The starting design is a helical minibinder of 69 residues, and the model cannot place it on its target with confidence. That target is a calcineurin-like phosphoesterase domain-containing protein from Phycisphaerales. All structures and outcomes here are computed predictions, untested by experiment.

Target sequence: MTRFYRRQGSILAKIGLLSDAHGRGRITATAAELLVQEGARRLIYLGDVGSPEVIDALLVEHPDKPGQTIPVNLVFGNVDWDVADLTRYAKELGIQVDHPVGRMEFDDGSAMVYFHGDQSSAFDGPLHEQVRYLCHGHTHMVKDDRVGKTRIINPGALHRASSYTVALLDTQTDQLTFFPIDKSC

Starting design: MTEEDAEDLLARAVAKMRAGEDINDINPFFDREADRILAAAGIVGEEADRQFLAVERRYYRAAYEEWKQ

Folding the sequences together gives this model.
Amino acid sequence: MTRFYRRQGSILAKIGLLSDAHGRGRITATAAELLVQEGARRLIYLGDVGSPEVIDALLVEHPDKPGQTIPVNLVFGNVDWDVADLTRYAKELGIQVDHPVGRMEFDDGSAMVYFHGDQSSAFDGPLHEQVRYLCHGHTHMVKDDRVGKTRIINPGALHRASSYTVALLDTQTDQLTFFPIDKSC
Amino acid sequence: MTEEDAEDLLARAVAKMRAGEDINDINPFFDREADRILAAAGIVGEEADRQFLAVERRYYRAAYEEWKQ
Repeated sequence: MTRFYRRQGSILAKIGLLSDAHGRGRITATAAELLVQEGARRLIYLGDVGSPEVIDALLVEHPDKPGQTIPVNLVFGNVDWDVADLTRYAKELGIQVDHPVGRMEFDDGSAMVYFHGDQSSAFDGPLHEQVRYLCHGHTHMVKDDRVGKTRIINPGALHRASSYTVALLDTQTDQLTFFPIDKSC
Repeated sequence: MTEEDAEDLLARAVAKMRAGEDINDINPFFDREADRILAAAGIVGEEADRQFLAVERRYYRAAYEEWKQ
């Protein structure tokens, strides 16, 4: 009897997007834990970290793999003044630092590009390429738009926004869900 | 806010860091005081956000330098 394993393609199937916590570690931890509870198996943080406490907060235990944390990709933003030191800190914790511009390719050959978004010129290349997803932060405003074939996503912010939000993206179904995070955290 | 107000706020925040207070308590102190100072000066809207972010960058540098100790 041949045993069939479905590949764990879900590693990149549900991606949690967070941004702009500006040093607020506690709310970041709450948000990251929520995203993992809702099914995220990778987190991408889109800049303006502000402090090492935010980096610490992105480390969430994998619900199905005790002793392992959910993989994290990180870019920095315009308030992250010491990229070299923060990069060293994040890498020692096992976080992948993709600053200033990160890229992921999916099994179907499509791609996600992600960056903070404080430099408008960073949008031109990915838009010309028509990447599947372009994820960014910086504006502290939730966004789900299309330009050509590109879906442009901003998960919102965890600091100085009318509502604090994060986003969960299912790359297999294209479902994008925004979750409000209680400002009192 | 004036540069004098910003320097006073940053000095008070650094004093709390050097006293060993939890950064998770200092962050909301900084947020409240920066907002209070801007409101007292009648600074609102986009200008308030711009000035808050400017002093916040200085605050994060100070916090990182204290954490690095």

Residues belong to the binder unless identified as the target's.

## Design 1: F52L

Problem: What happens when F52L puts leucine in place of phenylalanine on helix 3?

Solution: A large predicted gain makes this the working design. L52 rests against target R160, whose hydrocarbon stem can suit a nonpolar partner. Leucine may fit better than the ring, though the uncertain starting pose prevents a direct comparison.

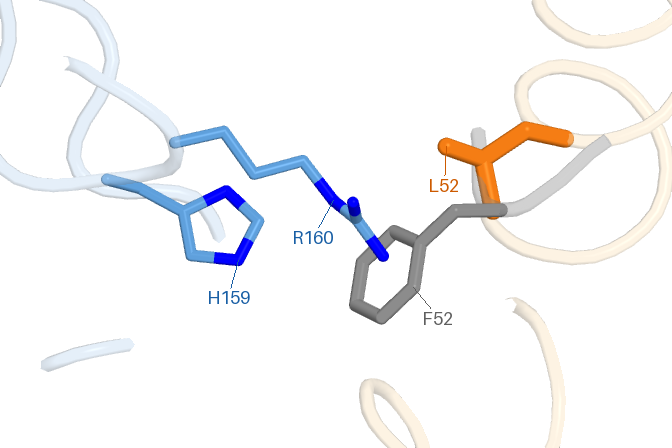
F52L beside target H159 and R160, with the old side chain gray, the new one orange and target residues blue. Here and below, any dashes link polar atoms that lie close in one sampled model; a bond that most other predictions lack is treated as absent in the text.

## Design 2: Y64R

Problem: How does Y64R, trading a ring for a positive charge on helix 3, fare?

Solution: Predicted affinity decreases sharply, so tyrosine stays. Y64 lies against target P52, W81 and D85, whereas arginine packs only against target L86. New salt bridges from D25 to target R26 and K68 to target D82 apparently cannot make up for the lost packing.

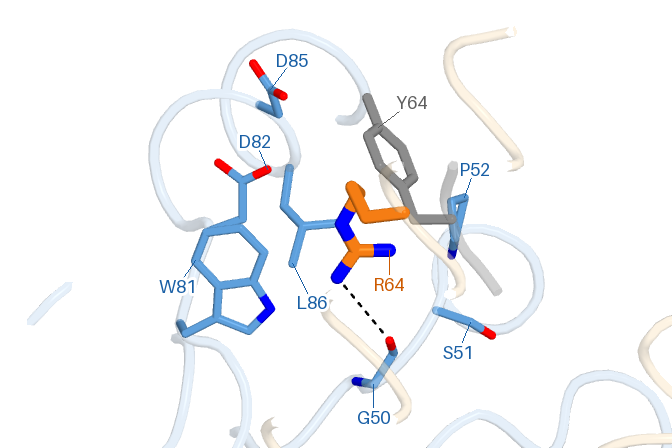
Y64R among target P52, W81, D82, D85 and L86.

## Design 3: L52E

Problem: What does an acid do on helix 3, through L52E?

Solution: The modelled interface deteriorates greatly, and L52 remains. Glutamate keeps the contact with target R160 and even adds a salt bridge. However, Y64 leaves target W81, among other shifts. That loss, or the cost of stripping water from the acid, may outweigh the charge pairing.

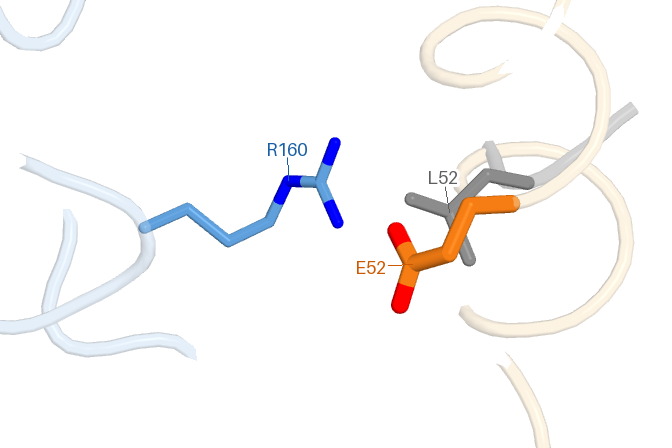
L52E next to target R160.

## Design 4: Y60L

Problem: What follows when Y60L swaps tyrosine for leucine midway along helix 3?

Solution: Predicted affinity increases, and Y60L joins F52L in the working design. Tyrosine touches target H22, G50 and V79 and hydrogen bonds to that histidine's backbone. Leucine gives up the bond, keeps the packing and adds target W81. Nearby, E56 gains contacts with target H22, R24 and H159, although D31 and L53 lose some of theirs. The smaller side chain may let the helix settle more favorably.

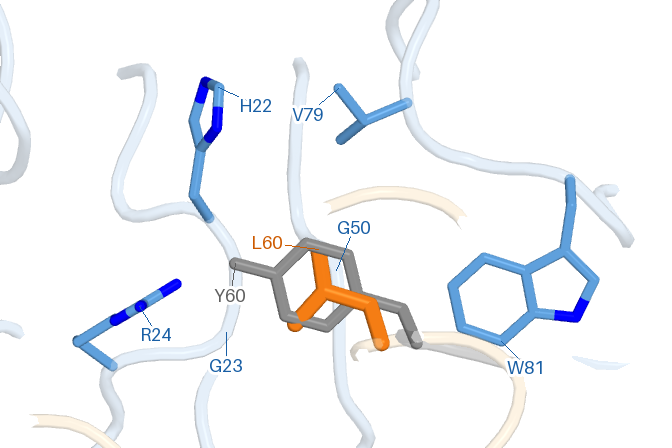
Y60L among target H22, R24, G50, V79 and W81.

## Design 5: L60V

Problem: How does the same position respond to the shorter valine, L60V?

Solution: The predicted loss is large, so leucine stays. Valine still meets target H22, G50 and V79 but misses target W81, and E56 loses its hydrogen bonds to target H22 and H159. Valine probably lacks the reach, and its branching near the backbone is also less suited to helices.

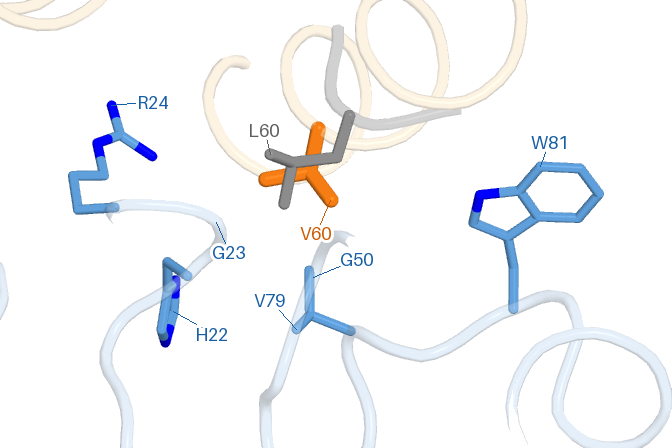
L60V with target H22, G50, V79 and W81.

## Design 6: E56M

Problem: What if E56M replaces a helix 3 acid with nonpolar methionine?

Solution: The change is predicted to be harmful and is dropped. Glutamate hydrogen bonds to target H22 and H159 and forms a salt bridge with target R24. Methionine merely leans on target R24 and H159, suggesting that this polar patch needs a polar partner.

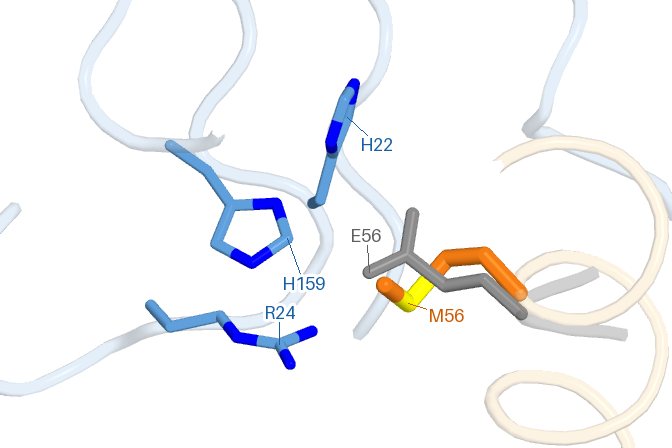
E56M beside target H22, R24 and H159.

## Design 7: D22S

Problem: What comes of removing a loop charge with D22S?

Solution: Predicted affinity is about the same, and the working design keeps D22. Aspartate only grazes target R26, and serine makes no lasting contact, so little seems to be at stake here.

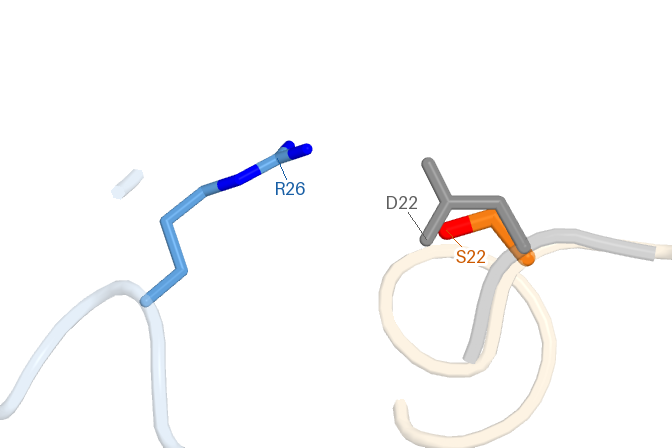
D22S near target R26.

## Design 8: D35E

Problem: What is the effect of D35E, lengthening a helix 2 acid by one carbon?

Solution: It is predicted to be harmless, though it is not carried forward. The salt bridge from D35 to target R160 disappears, as does the one from D31, and glutamate finds no steady partner. These bridges may contribute little, as is common where water competes for the charges.

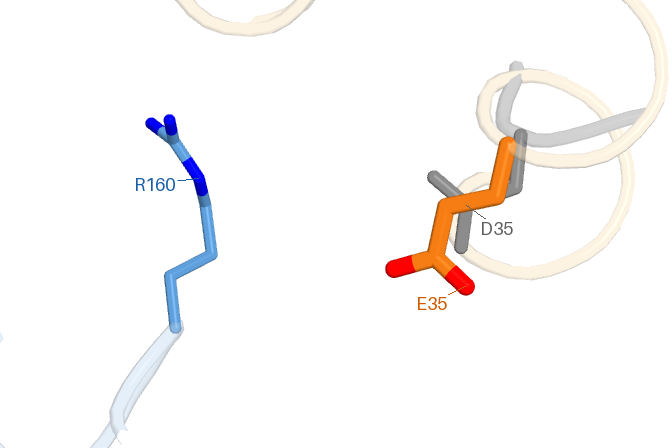
D35E near target R160.

## Design 9: D31E

Problem: How does the same swap fare one turn earlier, as D31E?

Solution: Predicted affinity decreases, and D31 stays. Aspartate pairs with both target R24 and R160, while glutamate keeps the first and touches target H159. Because the previous design tolerates losing the bridge to target R160, an awkward fit of the longer chain is perhaps the better explanation.

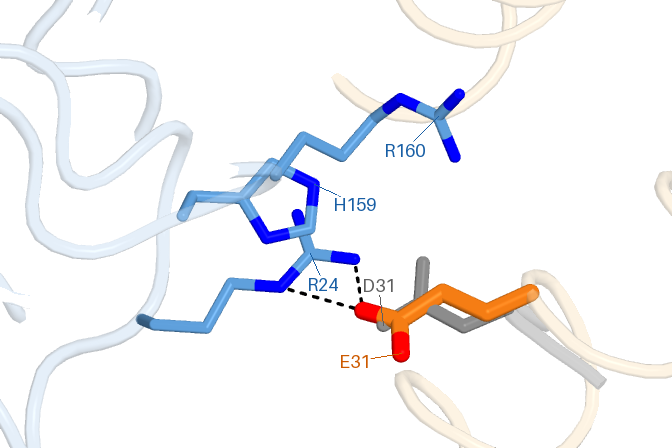
D31E with target R24, H159 and R160.

## Design 10: L60N

Problem: What happens with L60N, a polar side chain of roughly leucine's size?

Solution: This brings a large predicted loss and is discarded. Of leucine's partners, target H22, G50, V79 and W81, asparagine retains only the glycine. An amide is probably a poor match for this largely nonpolar spot.

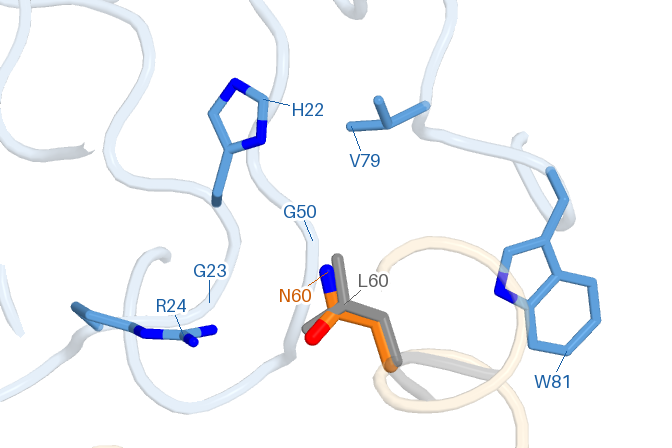
L60N among target H22, G50, V79 and W81.

## Design 11: L53F

Problem: What does a bulkier side chain do on helix 3, with L53F?

Solution: Predicted affinity holds roughly level, so L53 remains. Leucine brushes target H22, N78 and V79. Phenylalanine presses against the latter two, and R57 gains contact with target W81. The contacts do not explain why this extra packing earns nothing.

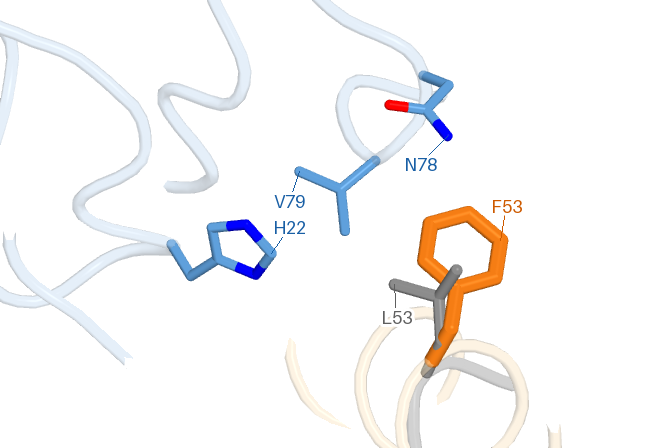
L53F beside target H22, N78 and V79.

## Design 12: W67N

Problem: What if W67N trades tryptophan for a small amide near the end of helix 3?

Solution: The predicted effect is about neutral, and W67 is retained. Tryptophan lies against target P52 and Y89, while asparagine only skims target E53. Packing at this end of the helix appears dispensable.

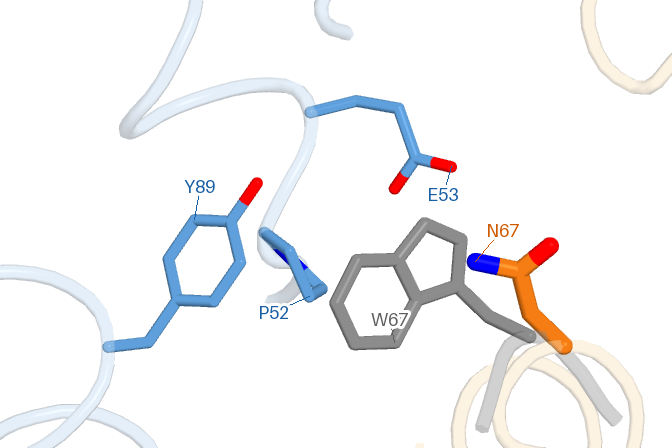
W67N with target P52, E53 and Y89.

## Design 13: Y64L

Problem: How does leucine compare with tyrosine in Y64L?

Solution: Predicted affinity hardly moves, and Y64 stays. Tyrosine now contacts target P52, W81, D85 and L86 and hydrogen bonds to the aspartate. Leucine keeps only target P52. Given arginine's large loss in an earlier working design, nonpolar contact with that proline may be what counts.

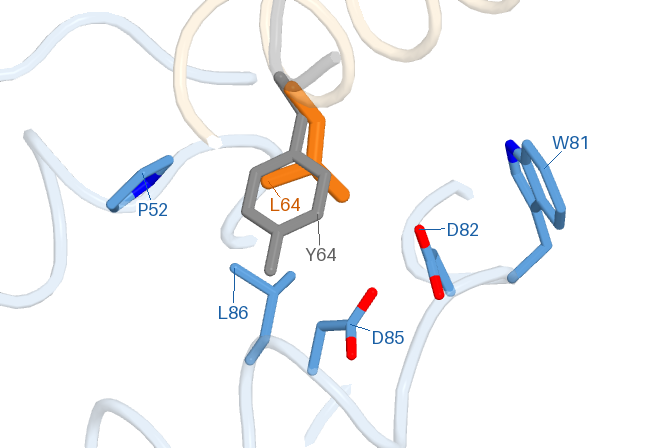
Y64L among target P52, W81, D85 and L86.

## Design 14: L60F

Problem: What results from L60F, which introduces a ring without tyrosine's hydroxyl?

Solution: The modelled interface deteriorates, so L60 is kept. Phenylalanine holds on to target H22, G50 and V79 but exchanges target W81 for target G23. N27 and D31 gain hydrogen bonds, yet E56 loses the very contacts it gains with Y60L. Both rings tried here seem to hinder that glutamate.

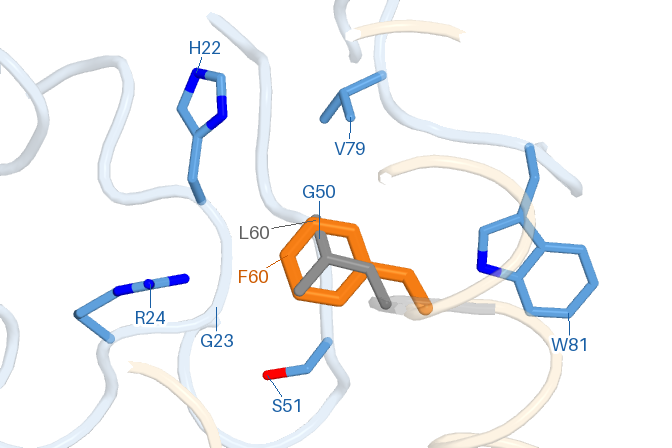
L60F with target H22, G23, G50, V79 and W81.

## Design 15: F30L

Problem: What does F30L, replacing a helix 2 ring with leucine, bring?

Solution: Predicted affinity decreases steeply, and F30 remains. Phenylalanine scarcely reaches target R24 and leucine has no persistent target contact, so direct contacts do not explain the result. Target R160 switches its salt bridge from D31 to D49, hinting that F30 may help hold the binder's helices in position.

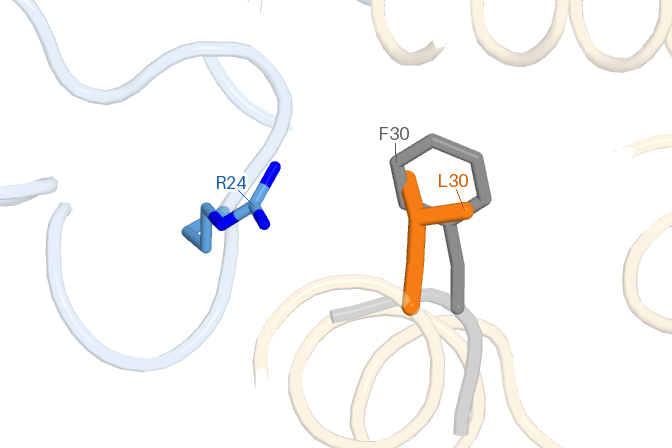
F30L near target R24.

## Design 16: N24R

Problem: How does adding a positive charge to helix 2 with N24R turn out?

Solution: It is a predicted loss, and N24 stays. Both side chains touch target R26, but the binder's new arginine brings two positive charges close together. Repulsion is the likely cost.

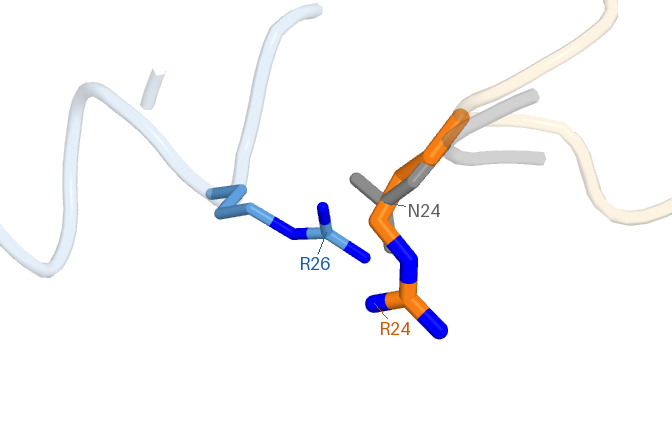
N24R beside target R26.

## The final design and the target's preferences

The best design overall is design 4, carrying F52L and Y60L. It is a large predicted gain over the start, and its interface is modelled with confidence.

Final design: MTEEDAEDLLARAVAKMRAGEDINDINPFFDREADRILAAAGIVGEEADRQLLAVERRYLRAAYEEWKQ

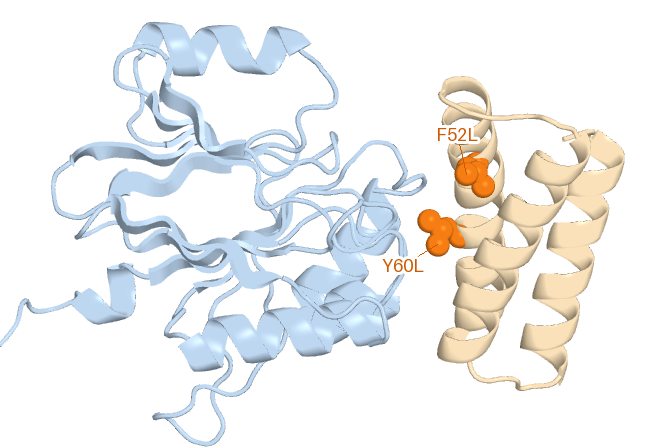
The final complex, with the target pale blue, the binder pale orange and the side chains changed by F52L and Y60L as orange spheres.

The predictions favor an interface carried mainly by helix 3. Position 60 does best with leucine, which spans target H22, G50, V79 and W81, while valine, asparagine and the two aromatic rings fare worse. Position 52 favors leucine against target R160 over phenylalanine or glutamate. Between them, position 56 favors glutamate over methionine for target H22, R24 and H159. Position 64 accepts tyrosine or leucine against target P52, with arginine best avoided.

On helix 2, the predictions favor keeping phenylalanine at 30 and the short acid at 31, and avoiding a positive charge at 24 beside target R26. Positions 22, 35, 53 and 67 each tolerate the one change tried. Overall, the modelled target favors well-sized nonpolar side chains flanking a precisely placed acid, and extra salt bridges do not appear to compensate for disturbing that fit.